# Editing an antibody against a Chloroflexota phosphotransferase

The surface covered by this antibody Fv combined hydrophobic side chains on helices with polar loops and scattered charges. It belonged to phosphoenolpyruvate–glycerone phosphotransferase from Chloroflexota. All structures and binding effects described here were computed, and none was measured.

Target sequence: MISLLIVSHCHEIAEGVKELAAQMAQGELRIGAVGGIVDEMGKPILGTDATQILAALEELWTPDGVLILVDLGSAVLSTEMALELLPEEKRAGCLISNAPLVEGAVVAAVEASFGRSLVEVNRAAEEACQFPKVPREEM

Starting antibody: VH: QVQLVQSGAEVKKPGASVKVSCKAFGYWFPVLGTHWVRQAPGQGLEWVGWIIPGSGTTRYAQKFQGRVTMTRDTSISTAYMELSRLRSDDTAVYYCARNKVGGKGALGSWGQGTMVTVSS VL: DIQMTQSPSSVSASVGDRVTIACQASQYVSNYLNWYQQRPGKAPQLLIYKASTLQSGVPSRFSGSGSGTDFTLTINSLQPEDFATYYCQQGYSDPVTFGGGTKLEIK

Here is the predicted structure of the unmutated complex.
């Protein structure tokens, strides 16, 4: 079974998305959340930390792979930095998704909990943007 | 509020096919499993299978493998179950049901049921 | 397949009574055991999930207990609207399977 990692600039966003995705899964699924940094006074502020992402990837890693859901461009950069610090064999099993963060994480959690592969789960997650959330009447 | 609305009753002859629809309201249809469960007159509940509407991934009970096809149209939030080569013991009420959020395989919301009668 | 055995198959009781319905799985199902109420001519309705968690809107006189293979639904202080058929269901493995049902009748 694949694992999921949620990466956001905001700690509360990462944890909230993790909780929502976990509620949608239909079985046991490992989901991690990484987000936010601290300033020199220990105060939580927005940001991403490649070292925290790396630690999460090592904890979540399985031979089946890890799908990584990200909020914005600099979260991608921090995640790419963390991936370069992994051994090559582990890095090859990790995939950064182009999915929208919330919708993609929910779709990924459902698909992963049914035993779908890394590539299949990512495809479903990236397609989440195509599903209307607000019903519209069409002529 | 979550609601599942099914198509109307069907009367079929043996050997025919039937396609039952289930339109979802009140939730984001692609992400929760849709199950089909049937109940023959005076009998208990029998699981037919499920579909994940987003990916279209399906699982069927072995008894129905090769005769049942579950599909969906995500643009209208509708799931379908088609059962072919009908026989008299397929006479039942067919329910669609959605997984309960956080429910560990529970069926949280049910359609009203569709009576399918198979007779000569 | 996991077989689900309910007992009794029917029970007669009076308003105000306490009723207990048993459900046994042929294999371990953790707490993936759910209970449904079905009134005549109606669809089943989820009553209890995860063995003991009440569905929203279900009165507190209903309770569920058990884990693994042995489960119990209890109705305290039976009300007229509780006369229905009750099903247990395991969601642990495919195929999803249901118990045979317990018909609760007014005495």
């Amino acid at each position: 079974m694949i694992s999921l990692l949620i990466v956001s600039h905001c700690h509360e966003i990462a944890e909230g998305v993790k909780e929502l995705a976990a509620q949608m899964a239909q079985g046991e699924l490992r989901i991690g959340a990484v987000g936010g940094i601290v300033d020199e006074m220990g105060k939580p502020i927005l940001g991403t930390d490649a070292t925290q992402i790396l630690a999460a990837l090592e904890e979540l890693w399985t031979p089946d792979g890890v799908l990584i859901l990200v909020d914005l461009g600099s979260a991608v950069l921090s995640t790419e930095m963390a991936l370069e610090l992994l051994p090559e064999e582990k890095r090859a099993g990790c995939l950064i998704s182009n999915a929208p963060l919330v919708e993609g994480a929910v779709v990924a959690a459902v698909e992963a909990s049914f035993g779908r592969s890394l590539v299949e789960v990512n495809r479903a997650a990236e397609e989440a943007c195509q599903f209307p959330k607000v019903p519209r009447e069409e002529m | 509020q979550v609601q599942l609305v099914q198509s109307g009753a069907e009367v079929k002859k043996p050997g025919a096919s039937v396609k039952v629809s289930c339109k979802a309201f009140g939730y984001w249809f692609p992400v929760l499993g849709t199950h089909w469960v049937r109940q023959a007159p005076g009998q208990g509940l029998e699981w037919v299978g499920w579909i994940i509407p987003g990916s279209g991934t399906t699982r069927y009970a072995q008894k129905f493998q090769g005769r049942v096809t579950m599909t969906r149209d995500t643009s209208i939030s509708t799931a379908y179950m088609e059962l072919s080569r009908l026989r008299s013991d397929d006479t039942a009420v067919y329910y669609c049901a959605r997984n309960k959020v956080g429910g560990k395989g529970a069926l949280g919301s049910w359609g009203q049921g569709t009576m399918v009668t198979v007779s000569s | 397949d996991i077989q689900m055995t309910q007992s009794p198959s029917s029970v007669s009781a009076s308003v105000g009574d306490r009723v207990t319905i048993a459900c046994q799985a042929s294999q371990y199902v953790s707490n993936y055991l759910n209970w449904y109420q079905q009134r005549p001519g109606k669809a089943p309705q989820l009553l209890i999930y995860k063995a003991s968690t009440l569905q929203s809107g279900v009165p507190s006189r209903f309770s569920g207990s058990g884990s693994g293979t042995d489960f119990t639904l209890t109705i305290n202080s039976l009300q007229p609207e509780d006369f229905a058929t009750y099903y247990c269901q395991q969601g642990y493995s495919d195929p999803v399977t249901f118990g045979g049902g317990t018909k609760l009748e007014i005495k």

Antibody residues are marked HC (heavy chain) or LC (light chain), and unmarked residues belong to the target. Numbering is sequential along each chain and follows no antibody scheme. Each variant was built on and compared with the baseline, the best design so far.

## HC tryptophan 28 to isoleucine, LC tyrosine 32 to arginine

HC Trp28, in CDR-H1, lay against Glu103, Val107, Ala128, Phe131 and Lys133 and hydrogen-bonded to the Pro132 backbone. LC Tyr32, in CDR-L1, hydrogen-bonded to Glu28. With isoleucine and arginine in their places, predicted affinity fell sharply.

No reliable pose emerged. Isoleucine lacks tryptophan's broad ring and hydrogen-bond donor, a plausible cost, although either edit could have been responsible.

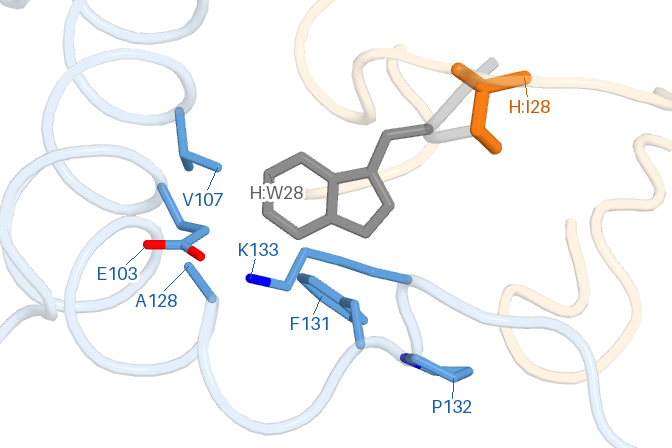
HC tryptophan 28 to isoleucine, overlaid on the baseline pose, with the old side chain gray, the new one orange and target residues, including Val107 and Phe131, blue. Each close-up shows one of several predicted models, with close polar atoms joined by dashes; the text counts only contacts that most of the models share.

## HC glycine 54 to arginine, HC glycine 102 to alanine

HC Gly54, in CDR-H2, grazed Phe131, while HC Gly102, in CDR-H3, shared a backbone-to-backbone hydrogen bond with Gln23. Giving both side chains made a far poorer predicted binder.

The antibody's placement became uncertain. Glycine permits tight turns and close approaches, so either replacement may have strained or crowded its loop.

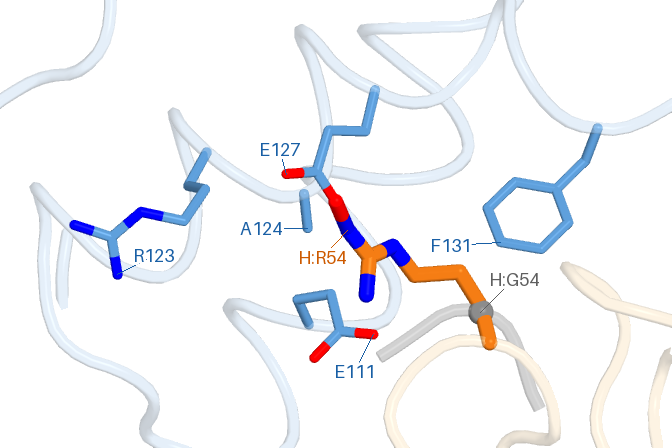
HC glycine 54 to arginine, with Glu111, Arg123, Glu127 and Phe131.

## HC tryptophan 28 to methionine, HC serine 55 to tyrosine

Methionine replaced the HC Trp28 ring beside Val107 and Phe131, and tyrosine replaced HC Ser55, the CDR-H2 hydrogen-bond partner of Glu111. Computed binding went down steeply.

New contacts could not be assigned. Flexible methionine may have been a poor substitute for a flat ring, and tyrosine holds its hydroxyl much farther out than serine does.

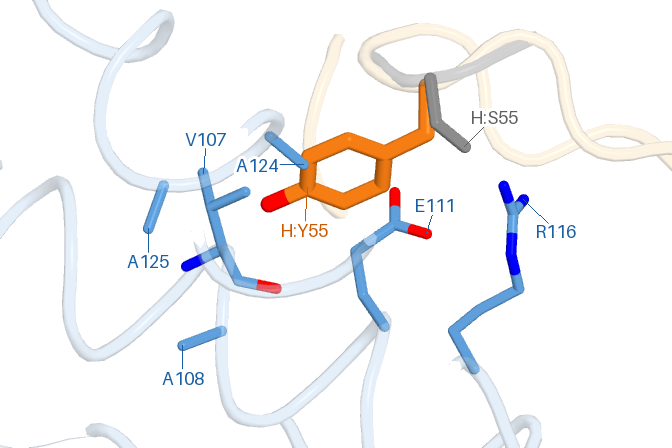
HC serine 55 to tyrosine, overlaid on the baseline pose near Glu111 and Arg116.

## HC lysine 100 to glutamate, HC lysine 104 to glycine

In CDR-H3, HC Lys100 brushed Gln26 and HC Lys104 formed a salt bridge with Glu28. Exchanging them for glutamate and glycine was expected to reduce affinity.

The modelled complex was uncertain, but making this loop more negative probably suited the acidic Glu28 poorly.

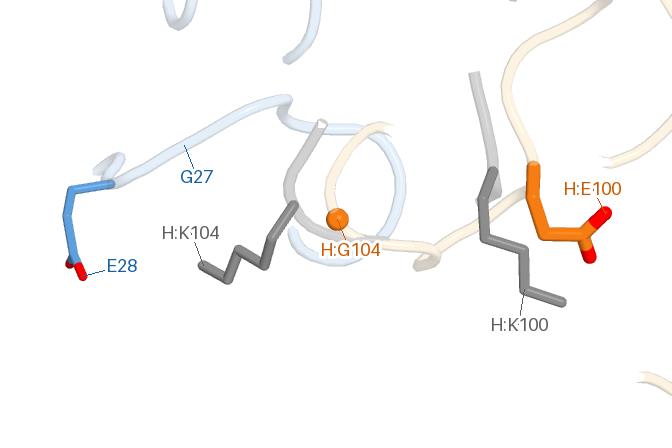
HC lysine 104 to glycine and HC lysine 100 to glutamate, with Gly27 and Glu28.

## HC valine 101 to isoleucine, HC leucine 107 to alanine

Also in CDR-H3, HC Val101 rested on Gln23 and Met24, whereas HC Leu107 had no lasting target contact. Enlarging the first and trimming the second left predicted affinity about the same, and the starting design remained the baseline.

HC Ile101 touched only Met24, and HC Ala107 made no steady contact. HC Arg59 and HC Lys104 gained hydrogen bonds to the backbones of Phe114 and Ala22, respectively, without evident net benefit.

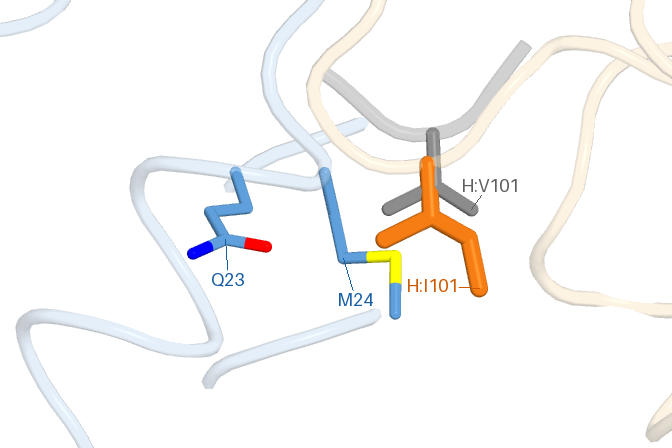
HC valine 101 to isoleucine, with Gln23 and Met24.

## HC tryptophan 28 to glutamine, HC leucine 32 to aspartate

These edits made CDR-H1 more polar, replacing HC Trp28 on the patch around Val107 and HC Leu32 at the edge of Met24 and Gln26. Predicted affinity fell.

No dependable pose was found. Glutamine and aspartate are costly to remove from water, which may have disfavored them beside hydrophobic target residues.

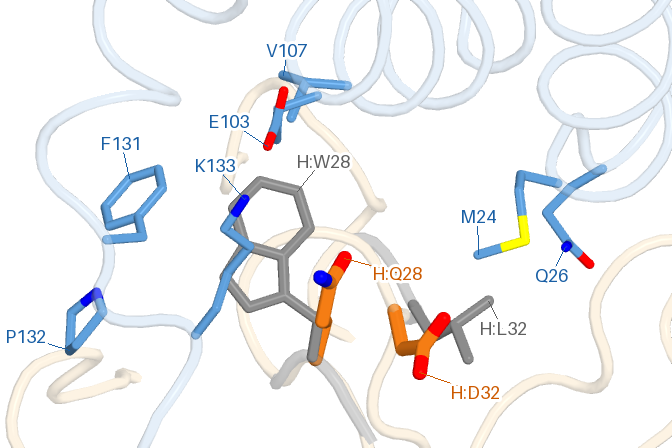
HC tryptophan 28 to glutamine and HC leucine 32 to aspartate, overlaid on the baseline pose near Met24, Val107 and Phe131.

## HC tryptophan 50 to phenylalanine, LC tyrosine 32 to lysine

HC Trp50, in CDR-H2, leaned on Phe114, and LC Tyr32 hydrogen-bonded to Glu28. The variant with phenylalanine and lysine was a better predicted binder and became the baseline.

HC Phe50 kept the Phe114 contact, while LC Lys32 only just reached Glu28. HC Arg59 gained a hydrogen bond to the Phe114 backbone, as did HC Lys104 to the backbones of Ala22 and Ala25. The smaller ring may have let the loops settle, and lysine offered a complementary charge, but neither edit was tried alone.

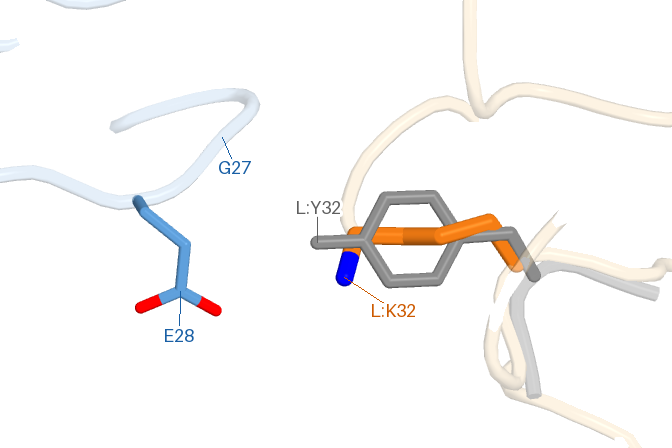
LC tyrosine 32 to lysine, with Gly27 and Glu28.

## HC tryptophan 28 to valine, HC valine 101 to asparagine

HC Trp28 still covered its patch around Val107 and Phe131, and HC Val101 lay on Gln23 and Met24. Shrinking the former and making the latter polar sent computed binding far down.

The variant could not be placed confidently. Both edits probably sacrificed hydrophobic packing, and the result matched the earlier losses in variants lacking HC Trp28.

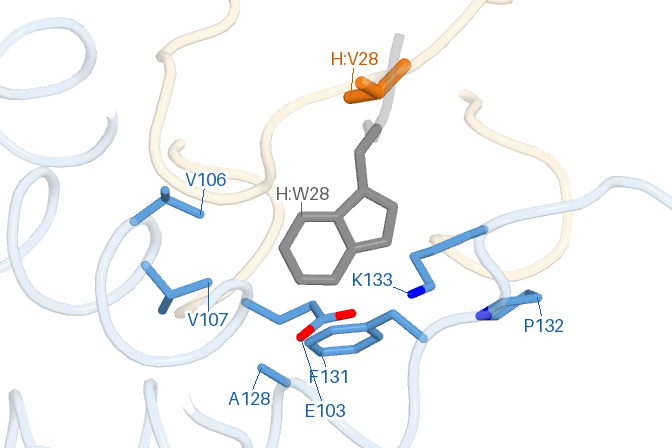
HC tryptophan 28 to valine, overlaid on the baseline pose near Val107, Ala128 and Phe131.

## HC threonine 57 to tyrosine, HC asparagine 99 to serine

HC Thr57, in CDR-H2, touched and hydrogen-bonded to Arg116, and HC Asn99, in CDR-H3, did likewise with Gln26. With tyrosine and serine, predicted affinity rose, and both edits were carried forward.

HC Tyr57 lay against Arg116 without the hydrogen bond, while HC Ser99 preserved both kinds of contact with Gln26. HC Lys104 gained a hydrogen bond to the Gly27 backbone, and the HC Gly105 backbone lost its bond to Gln26. An aromatic ring can pair favorably with arginine's flat, positive tip, which was one possible source of the gain.

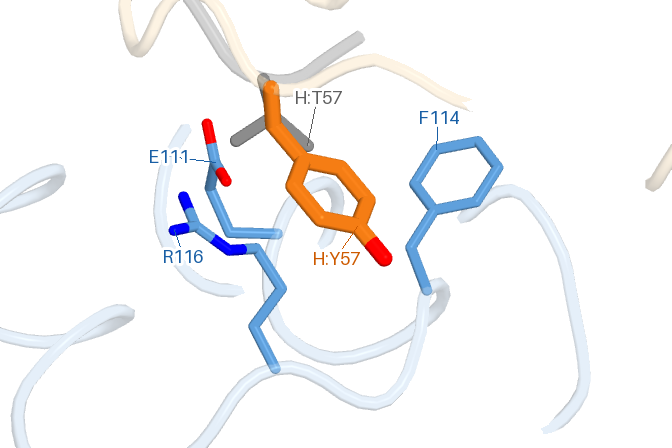
HC threonine 57 to tyrosine, with Glu111, Phe114 and Arg116.

## HC glycine 54 to valine, HC lysine 100 to threonine

Branched side chains replaced HC Gly54 and HC Lys100, which had only skimmed Phe131 and Gln26, respectively. The result was a poorer predicted binder.

HC Val54 pressed against Val107 and Phe131, and HC Thr100 remained marginal. HC Lys104 met Gln26 but lost its Gly27 bond. Loop strain or the lost positive charge may have outweighed the added packing.

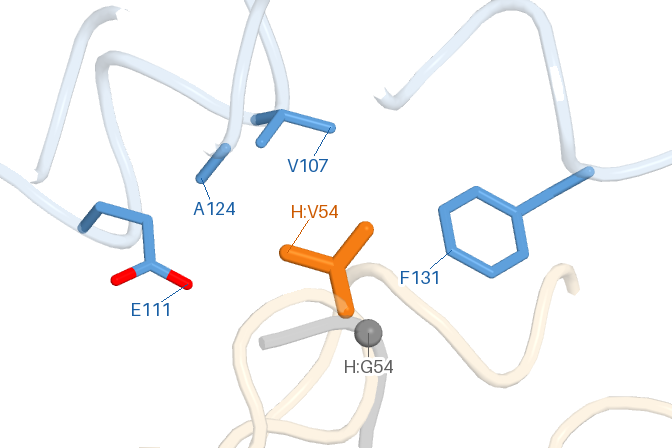
HC glycine 54 to valine, with Val107 and Phe131.

## HC glycine 33 to proline, HC serine 99 to asparagine

HC Gly33, in CDR-H1, had no consistent target contact, while HC Ser99 touched and hydrogen-bonded to Gln26. Introducing proline and restoring asparagine was expected to enhance affinity greatly, and this variant became the baseline.

HC Pro33 nestled against Val110 and Phe114, HC Asn99 kept the Gln26 contacts, and HC Arg59 added packing against Phe114. HC Val31 and HC Ile52 left Val110, and HC Lys104 lost its Gly27 bond. Proline plausibly covered hydrophobic surface while stiffening the loop, though asparagine may also have contributed.

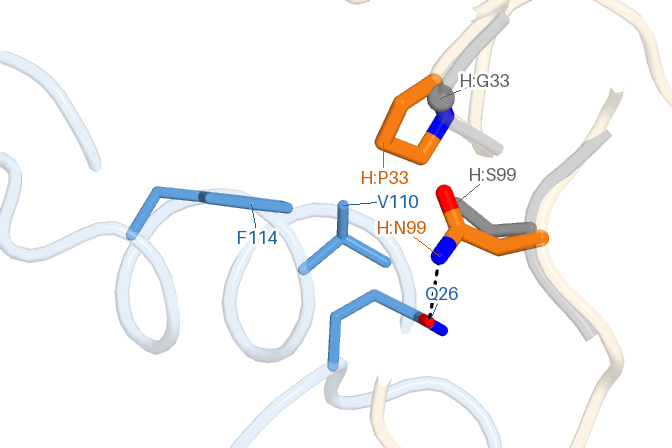
HC serine 99 to asparagine and HC glycine 33 to proline, with Gln26, Val110 and Phe114.

## HC phenylalanine 50 to valine, HC glycine 102 to arginine

HC Phe50 sat against Phe114, and HC Gly102 made its backbone hydrogen bond with Gln23. When valine and arginine replaced them, computed binding went down.

HC Val50 still reached Phe114, and HC Arg102 kept the backbone bond while adding packing and hydrogen bonding to Gln23. Despite further gains elsewhere, HC Val31, HC Arg59 and HC Val101 lost packing against Met24, Phe114 and Gln23, respectively. The new contacts may not have repaid those losses or the missing ring.

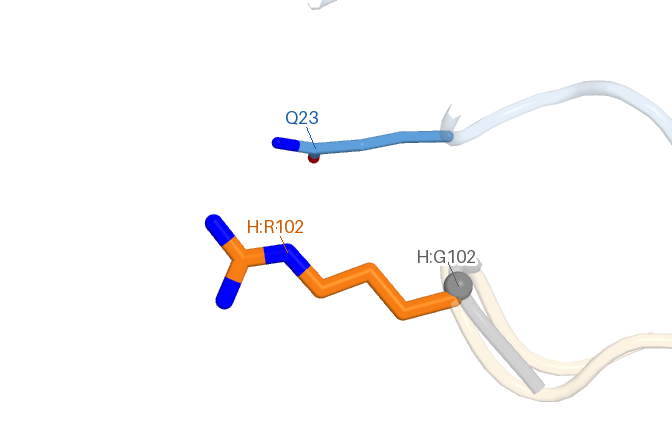
HC glycine 102 to arginine, with Gln23.

## HC valine 31 to methionine, HC glycine 105 to glutamine

HC Val31, in CDR-H1, fitted among Met24, Val106 and Val107, while HC Gly105, in CDR-H3, grazed Gln26. Predicted affinity fell with the longer residues.

HC Met31 retained only Met24, and HC Gln105 reached Phe114. Among other shifts, LC Lys32 lost the salt bridge it made with Glu28 in this baseline. Methionine may have fitted the helix surface less snugly than compact valine.

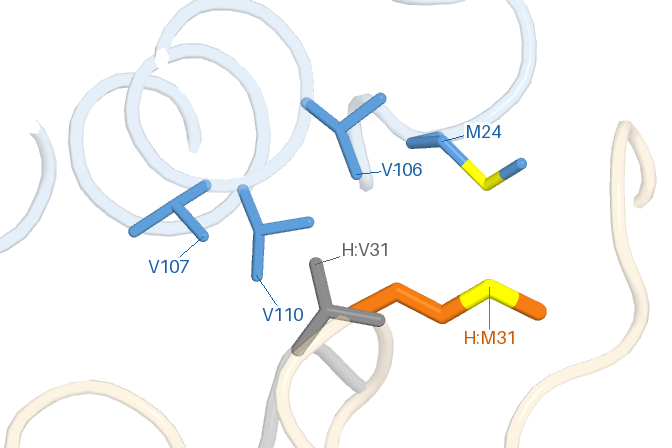
HC valine 31 to methionine, with Met24, Val106, Val107 and Val110.

## HC proline 33 to tyrosine, HC tyrosine 57 to aspartate

HC Pro33 covered Val110 and Phe114, and HC Tyr57 rested on Arg116. Substituting tyrosine and aspartate gave a much poorer predicted binder.

HC Tyr33 met Gln26 instead of the hydrophobic pair. HC Asp57 touched Phe114 and formed a salt bridge with Arg116, but also sat near the negative Glu111. Repulsion and lost packing probably outweighed that bridge.

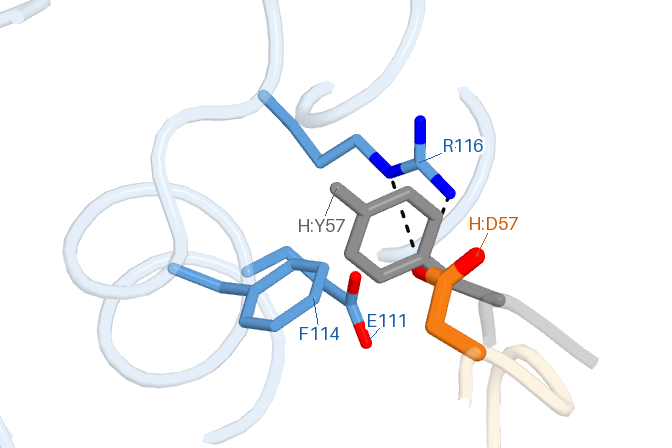
HC tyrosine 57 to aspartate, with Glu111, Phe114 and Arg116.

## HC serine 55 to leucine, HC glycine 105 to arginine

HC Ser55 hydrogen-bonded to Glu111, and HC Gly105 lightly touched Gln26. With leucine and arginine there, predicted affinity fell steeply.

No trustworthy pose remained. Leucine's side chain cannot hydrogen-bond to glutamate, and either larger residue may have crowded the interface.

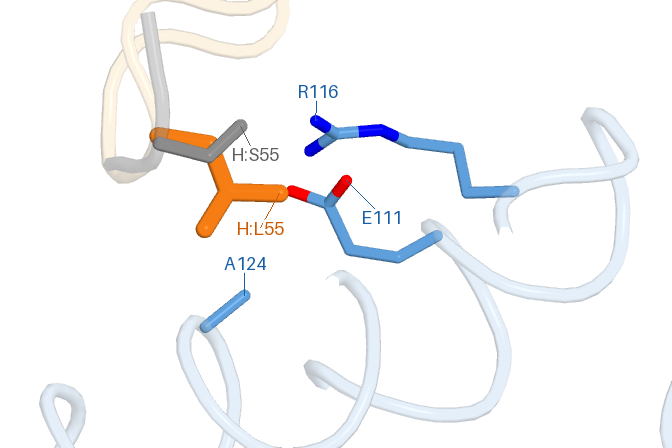
HC serine 55 to leucine, overlaid on the baseline pose near Glu111, Arg116 and Ala124.

## HC valine 31 to isoleucine, HC tyrosine 57 to arginine

Isoleucine replaced HC Val31 among Met24, Val106 and Val107, and arginine replaced HC Tyr57 beside Arg116. Computed binding went down sharply.

HC Ile31 traded Met24 for Val110, which HC Pro33 no longer touched, and HC Arg59 lost its packing against Phe114. HC Arg57 lay against the similarly charged Arg116. Repulsion was a likely cause, perhaps compounded by the rearranged packing.

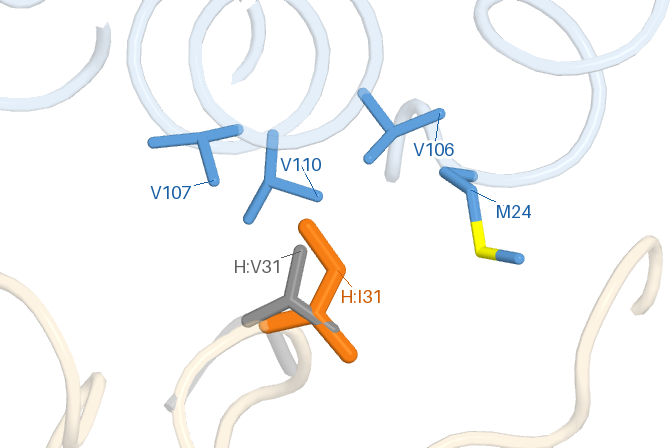
HC valine 31 to isoleucine, with Met24, Val106, Val107 and Val110.

## The final design and what the predictions favored

The best design was the variant that introduced HC Pro33, a far better predicted binder than the start. Its net edits were HC glycine 33 to proline, HC tryptophan 50 to phenylalanine, HC threonine 57 to tyrosine and LC tyrosine 32 to lysine.

Final antibody: VH: QVQLVQSGAEVKKPGASVKVSCKAFGYWFPVLPTHWVRQAPGQGLEWVGFIIPGSGYTRYAQKFQGRVTMTRDTSISTAYMELSRLRSDDTAVYYCARNKVGGKGALGSWGQGTMVTVSS VL: DIQMTQSPSSVSASVGDRVTIACQASQYVSNKLNWYQQRPGKAPQLLIYKASTLQSGVPSRFSGSGSGTDFTLTINSLQPEDFATYYCQQGYSDPVTFGGGTKLEIK

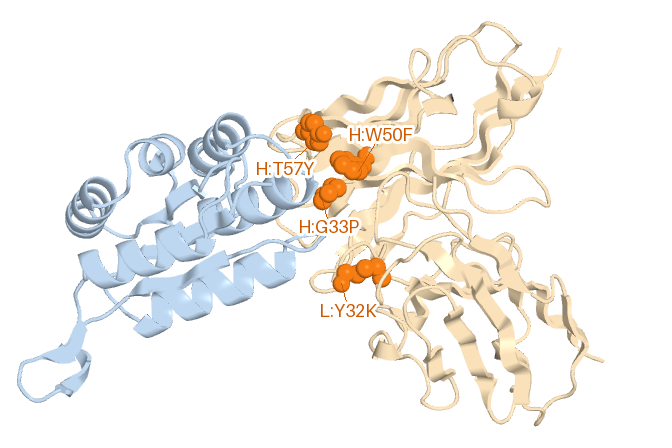
The final complex, with the target pale blue, the antibody pale orange and side chains that differ from the start as orange spheres.

Because edits came in pairs, preferences at single positions remained inferences. On the hydrophobic surface, the predictions favored the broad ring of HC Trp28 against Val107 and Phe131, compact HC Val31 by Met24 and Val106, HC Pro33 over Val110 and Phe114, and aromatic HC Phe50 beside Phe114.

Around that core, they favored small, polar HC Ser55 at Glu111, neutral aromatic HC Tyr57 at Arg116 and a hydrogen-bonding side chain at HC 99 for Gln26. Positive charge suited the loop bearing Glu28, with LC Lys32 at its carboxylate and HC Lys104 at nearby backbone.

The predictions argued against replacing HC Trp28, enlarging HC Val31, HC Ser55 or the glycines at HC 54, 102 and 105, and stripping positive charge from CDR-H3. They also disfavored either charge at HC 57, where Glu111 and Arg116 gave both signs a neighbor to repel.